# Side-chain swaps in a minibinder for an SLBB domain protein

The target is an SLBB domain-containing protein from Cerasicoccus.

Target sequence: MALSCKWRVGLPMRYFYTCLLAALSLLATGCSNMKGHYEYELSKAKEREEKDLATITELQEENREMRNALFELKKGDHVMVLGEINEPGIYYVGDEASLVEVIEMAGGETRFTSRRAIINRGGNRIEIDTIANGSAQIVLLPGDVLYFSRLLL

Starting binder: RRRRRRLSLNELFAIIALLFQQAVRLMPPGERRRVLQRLWRAAERVYMYFYFNGDDDDDDAADEEARRELLRILRLFQRLYRRLRRRERRRRR

This is the structural model for those sequences.
Amino acid sequence: MALSCKWRVGLPMRYFYTCLLAALSLLATGCSNMKGHYEYELSKAKEREEKDLATITELQEENREMRNALFELKKGDHVMVLGEINEPGIYYVGDEASLVEVIEMAGGETRFTSRRAIINRGGNRIEIDTIANGSAQIVLLPGDVLYFSRLLL
Amino acid sequence: RRRRRRLSLNELFAIIALLFQQAVRLMPPGERRRVLQRLWRAAERVYMYFYFNGDDDDDDAADEEARRELLRILRLFQRLYRRLRRRERRRRR
């Protein structure tokens, strides 16, 4: 189930199913009371979707390295690292990795870091102090999104 | 045939992140990355606003706007990446 393993942003399968049913209801015959405006907006949405997919497909076909990276990403063995870190991006963690290891892989926090980070895991936000006792025991799991906040001035 | 599945905002942003990391690899240390960094920060802001820091759960209009912006940024990244690849090919023997 891709929803349960992708970035942990998804809610239970029931929520996904509910959202899908809502979208299908907009497209179903039950929308027969639609005016030309709704039909126009739906047509534009489909056109944008096709254009978006074509853009991604062109990139994948032109770049074997990108295609390989997308394949590895779909395995779900990565975390996303954002914010005040020197090398933001996607990092391989396998089963798990310590916060310290990921910070090192990403080149360390910038000089503008607030020393606070947020882990978004399946929609749950976990706030951490990167210099607190026990920060070395913090573990990142596949699908986590790690954000290092900036020092406010 | 059946319709293709749309990419989630997470998947779309991940593609941008992968492209960013690969673009950085094509630039030697010390080379100015201002355009690349600006594109990255723009994508990061869109992602953080609608996904990581937003409390809204299912505002379809906001999600669609975020998707459009991320795709616009992706197209710009794609063009920049192509230039970097061509430059790298010229440097090879």

All structures and binding effects described here are computed predictions, not experimental measurements.

## L18G/Q78E

How do L18G in helix 1 and Q78E in helix 3 compare with the starting design, our baseline? Predicted affinity decreases sharply. Binder L18 nestles against the target's hydrophobic A69, L73 and I90, whereas glycine, with no side chain, only grazes I90. The binder shifts, and its E78 rests on target L59. Losing the leucine is the likelier cause.

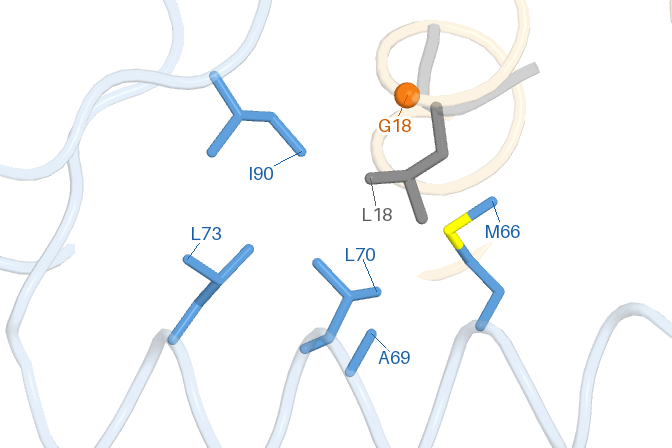
L18G beside target A69, L73 and I90, with the old side chain in gray, the new residue in orange and target residues in blue. Only one of the repeated predictions is pictured each time, with dashes for its possible hydrogen bonds; a bond that most other predictions lack is treated as absent in the text.

## R5T/L12M/L71Y/R75E

What comes of these swaps, which include a charge reversal in helix 3? They are expected to reduce affinity. Binder L71 leans on target D52 and R75 forms a salt bridge with it, and both contacts vanish as the binder moves. Replacing an attractive charge with a repulsive one may contribute, despite a new bridge from binder R86 to target E58.

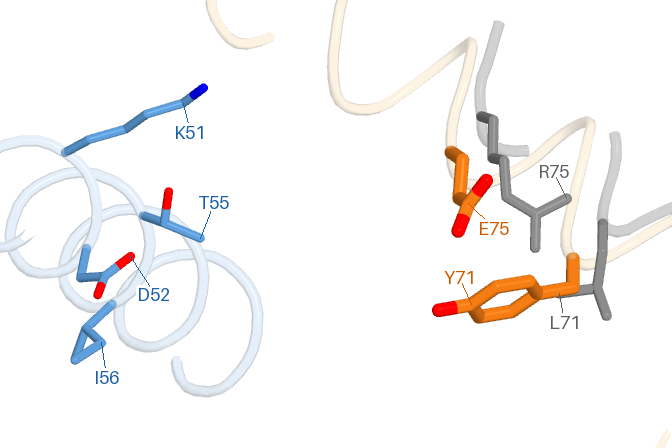
R75E and L71Y near target K51, D52, T55 and I56.

## R3E/E11A/E44A/N53T

How does the binder fare with two glutamates trimmed to alanine, plus R3E and N53T? Predicted affinity falls steeply, and the variant cannot be placed reliably on the target. Of the original residues, only E44 in helix 2 has a firm contact, a hydrogen bond to the backbone of target G83. Alanine's side chain cannot make that bond, which may explain the loss.

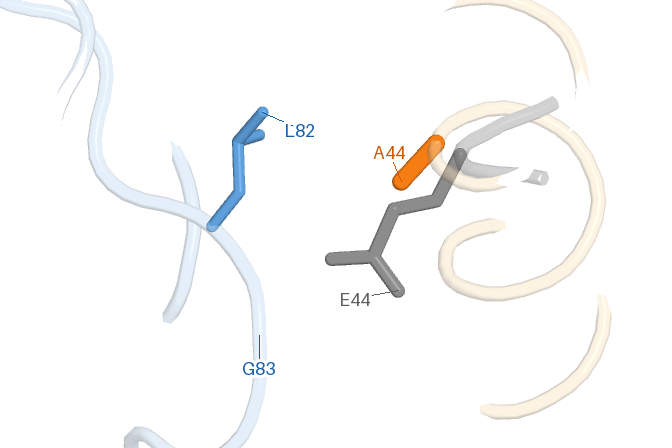
E44A overlaid on the baseline pose, by target L82 and G83.

## E11D/L71F

Does it matter if helix 1 gets a shorter acid and helix 3 an aromatic ring? Predicted affinity is essentially unchanged, so the baseline stays. Neither new residue holds a contact. In the shifted pose, binder L18 leaves target L73 while binder R82 and R86 reach target E58. The contact between binder L71 and target D52 therefore looks dispensable.

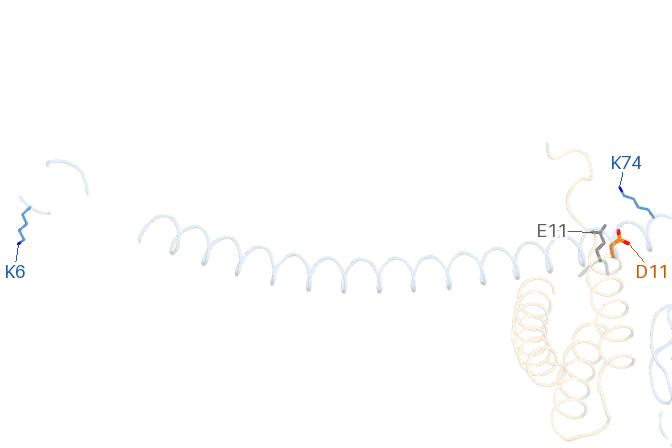
E11D with target K6 and K74.

## N10I/I15W/Q21W/E64D

What happens with two tryptophans in helix 1, alongside N10I and E64D? A large decrease in affinity is predicted, with no dependable binding pose. In the baseline, I15 sits on target L70, while Q21 lies against target G89 and I90 and hydrogen-bonds to the I90 backbone. Tryptophan may be too bulky at either site.

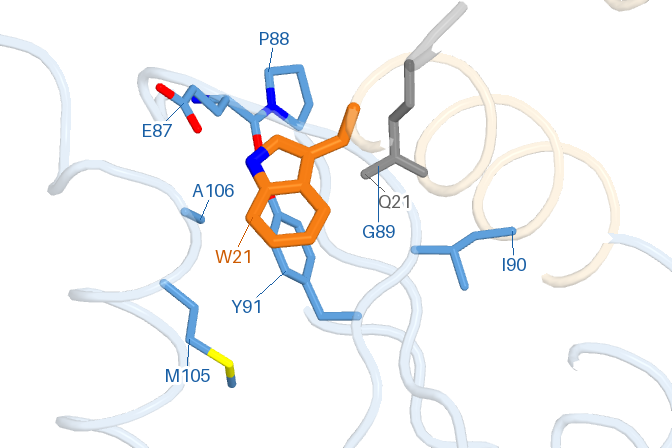
Q21W overlaid on the baseline pose, near target G89, I90 and Y91.

## Q21V/L74Y

What about a smaller residue at 21, paired with L74Y in helix 3? This variant is expected to reduce affinity greatly, and its placement is uncertain. Binder L74 only brushes target L59, so suspicion falls on Q21V: valine has no polar group to offer the backbone of target I90. The tyrosine could also contribute.

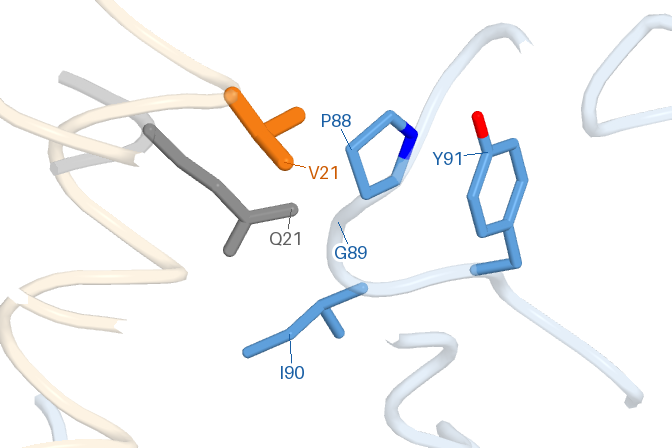
Q21V facing target P88, G89, I90 and Y91.

## L18Q/L19H

How do polar side chains do in place of these helix 1 leucines? Predicted affinity drops heavily. Binder Q18 keeps target A69 but gives up L73 and I90, and binder Q21 also loses its packing against I90. Since binder L19 hardly reaches the target, a poor match between glutamine and the hydrophobic patch seems the main problem.

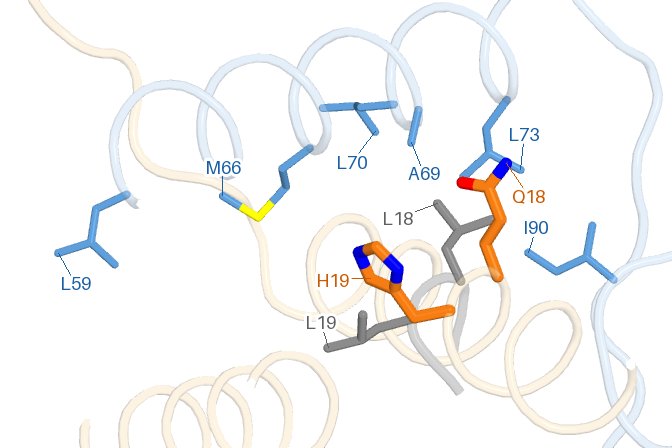
L18Q and L19H among target M66, A69, L73 and I90.

## E44R/Y51F/R68M/Y81H

What is the effect of these swaps across helices 2 and 3? Modelled affinity decreases sharply. Binder F51 gains packing on target I118, N120 and Y147, plus a backbone hydrogen bond to R125. But the pose shifts, position 44 loses its bond to target G83, and binder W40 and F52 shed contacts. The local gains apparently fail to cover these losses.

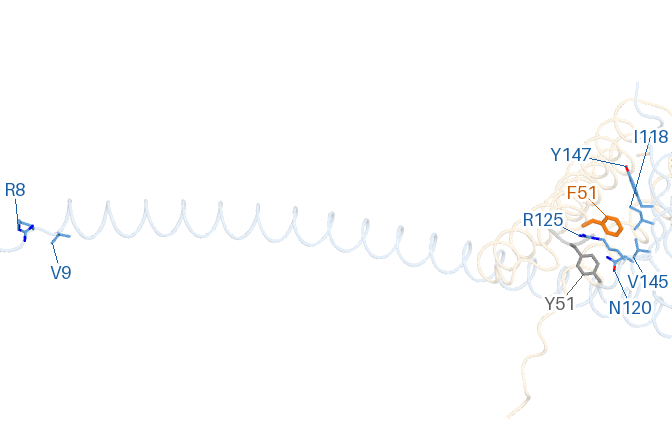
Y51F with target I118, N120, R125 and Y147.

## E44Q/Y81L

And if E44 becomes its amide, glutamine, while Y81 becomes leucine? Predicted affinity again decreases greatly, and no clear pose emerges. Binder Y81 has no lasting target contact, which points toward E44 and its bond to target G83. A carboxylate may suit that backbone best, although E44 is never swapped alone.

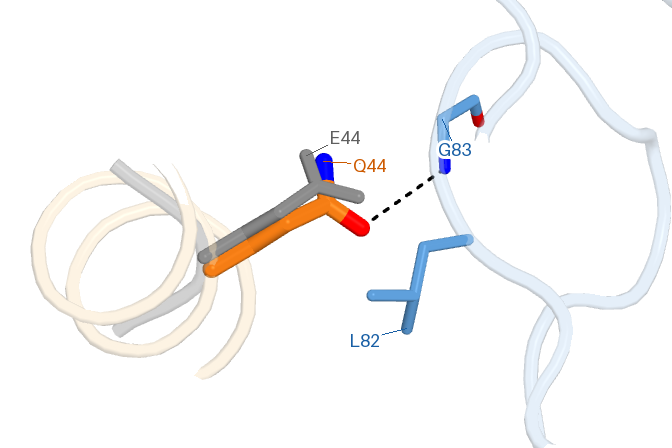
E44Q next to target L82 and G83.

## L7F/E11D/R67S/L71N

How does E11D fare when joined by L7F, R67S and L71N? The combination is expected to reduce affinity severely, leaving the pose unresolved. E11D appears tolerable from the earlier variant, so the others are likelier causes. Phenylalanine might fit poorly where the binder's loop residue L7 meets target I56, but the contacts do not settle it.

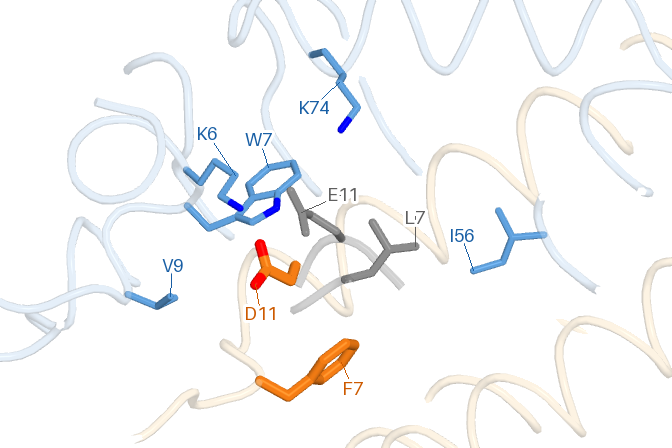
L7F and E11D overlaid on the baseline pose, near target I56 and K74.

## W40F/Y81R

What do a smaller ring in helix 2 and an arginine in helix 3 do? Predicted affinity increases, and this variant becomes the baseline. Binder W40 covers target L82 and P88, while F40 retains P88. Where Y81 has no stable partner, R81 forms a salt bridge with target E65, and the shifted pose brings binder R82 against target E58. Better charge matching along this acidic target helix is a plausible reason, though neither swap is tested alone.

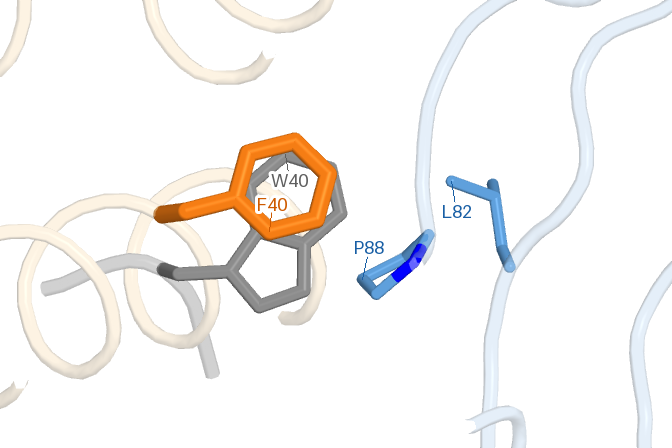
W40F beside target L82 and P88.

## F40W/L74H/R75L/Q78A

What if tryptophan returns to 40 while helix 3 takes L74H, R75L and Q78A? Predicted affinity falls far below the new baseline, with no trustworthy pose. Binder L74 now rests on target M66, and Q78 touches target E62 and hydrogen-bonds to E65. Polar histidine and short alanine could undo these contacts, so the tryptophan cannot be singled out.

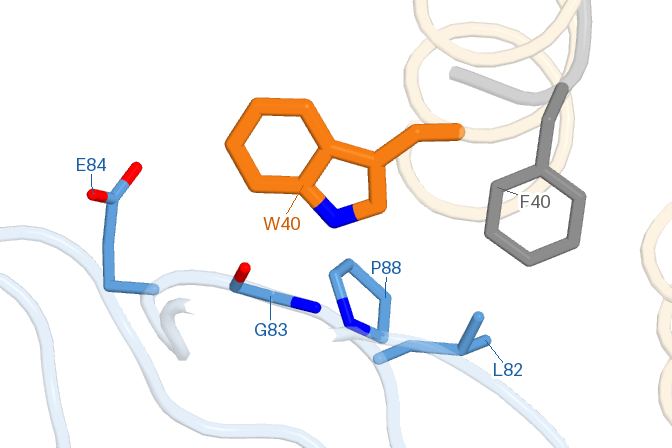
F40W with target L82, G83, E84 and P88.

## F13M/L19A/Y47Q/F52L

How does the binder respond to replacing three aromatic residues and shortening L19? A steep loss of affinity is predicted, and the binding mode is unclear. Binder F13 and Y47 share target L82, L19 meets target A69, and F52 spans target I118, N120, V145 and Y147. Thinning all this packing at once probably removes too much hydrophobic surface.

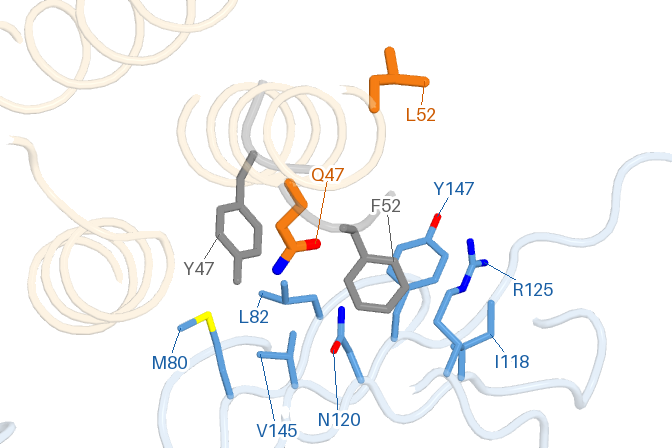
Y47Q and F52L overlaid on the baseline pose, near target L82, I118, V145 and Y147.

## A17W/L19N/F52S/R82F

Where do these swaps across all three helices lead? They are expected to reduce affinity drastically, with no settled pose. Tryptophan may crowd target I90 where the small A17 fits, while asparagine and serine replace hydrophobic contacts. Phenylalanine also cannot form the salt bridges that binder R82 makes with target E58 and E62. Any of these could matter.

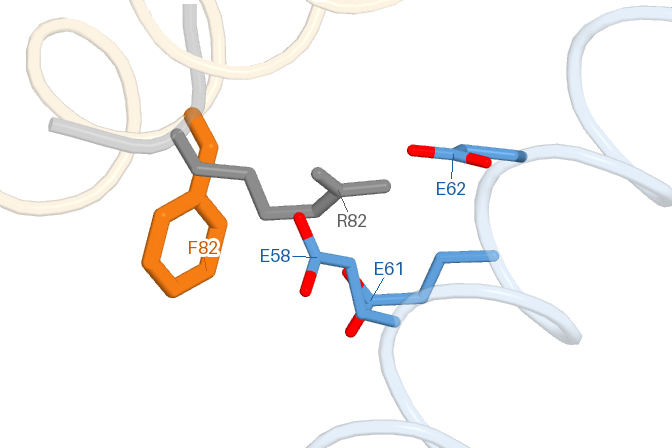
R82F overlaid on the baseline pose, by target E58, E61 and E62.

## R3F/F52I

What does isoleucine at 52 do, together with R3F in the opening loop? Predicted affinity holds about level, and neither swap is kept. Binder I52 trades the ring's broad packing for contact with target R125, including a backbone hydrogen bond. Position 3 stays unengaged. An aromatic ring at 52 thus appears optional.

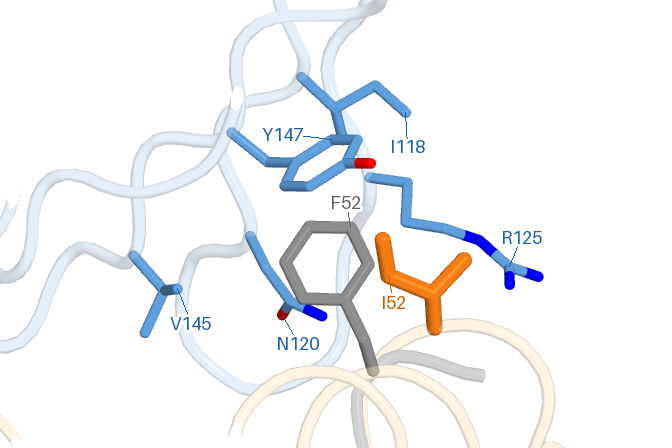
F52I among target I118, N120, R125 and Y147.

## L7M/L18N/Q78T/R85Y

How does asparagine at 18 fare alongside L7M, Q78T and R85Y? Predicted affinity decreases. Binder N18 barely reaches target I90, abandoning leucine's contacts with A69, E72 and L73. Helix 3 loses the Q78 hydrogen bond and R85 salt bridge to target E65. New contacts, such as binder M7 with target M66, seem too little to compensate.

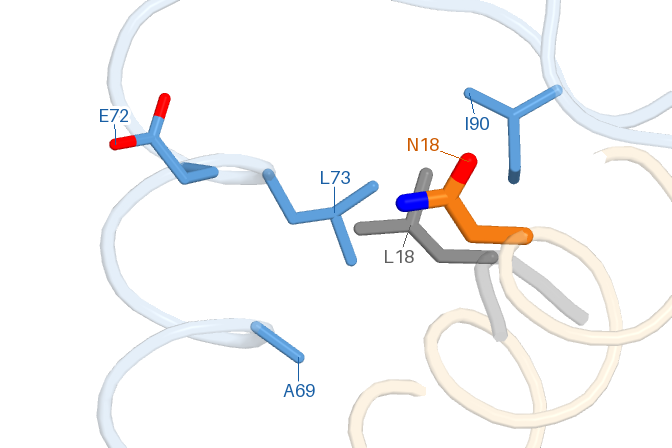
L18N near target A69, E72, L73 and I90.

## L18I/Y47I

What happens with isoleucine at both 18 and 47? Computed affinity decreases greatly, and the binder's position becomes uncertain. Isoleucine is hydrophobic but branches closer to the backbone than leucine, so it may fit poorly among target A69, L73 and I90. Losing the Y47 ring against target L82 could equally be responsible.

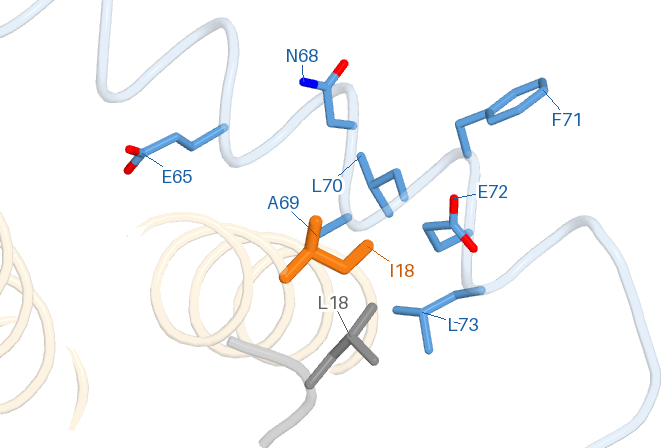
L18I overlaid on the baseline pose, beside target A69, E72 and L73.

## R3F/F13M/F77L/Q78V

What comes of revisiting R3F and F13M, now with F77L and Q78V? The set is expected to enhance affinity, and all four swaps are kept. Binder M13 preserves phenylalanine's contacts with target M80 and L82. V78 gives up a hydrogen bond but lies against target E62 and E65, while binder F3 only skims target R67 and L77 makes no lasting contact.

Elsewhere, binder A17 gains target M80 and G89, and E44 gains target L82, although binder R82 loses its bridge to target E62. Flexible methionine may let helix 1 settle closer, but no single swap can take the credit.

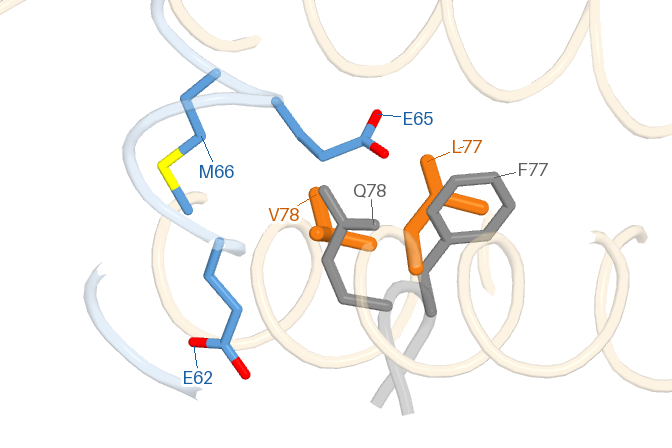
Q78V and F77L with target E62, E65 and M66.

## What this target wants from a binder

The best design overall carries R3F/F13M/W40F/F77L/Q78V/Y81R. Its predicted affinity exceeds that of the start, and its interface is modelled with confidence.

Final binder: RRFRRRLSLNELMAIIALLFQQAVRLMPPGERRRVLQRLFRAAERVYMYFYFNGDDDDDDAADEEARRELLRILRLLVRLRRRLRRRERRRRR

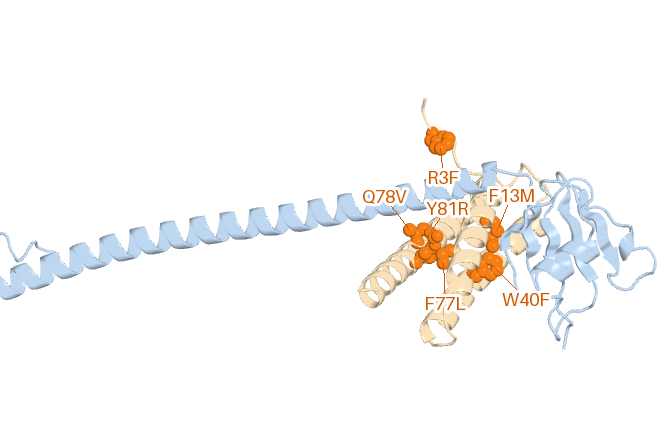
The final complex, with the target in pale blue, the binder in pale orange and side chains that differ from the start as orange spheres.

In helix 1, the predictions favor leucine at 18 against target A69, L73 and I90, a small alanine at 17, and glutamine at 21 to bond with the target's I90 backbone. Methionine or phenylalanine at 13 covers target M80 and L82.

In helix 2, they favor glutamate at 44 for the backbone of target G83, with aromatic F40 and Y47 around target L82. Position 52, near target R125, accepts hydrophobic phenylalanine or isoleucine.

In helix 3, they favor positive charge: binder R79, R81, R82 and R85 pair with the acidic stripe of target E58, E62 and E65, while binder L74 and V78 add nonpolar packing.

The predictions disfavor variants that replace L18, Q21 or E44, even conservatively, put tryptophan on helix 1's contact face, or strip several hydrophobic contacts at once. Because every variant combines swaps, these preferences remain inferences about the individual positions.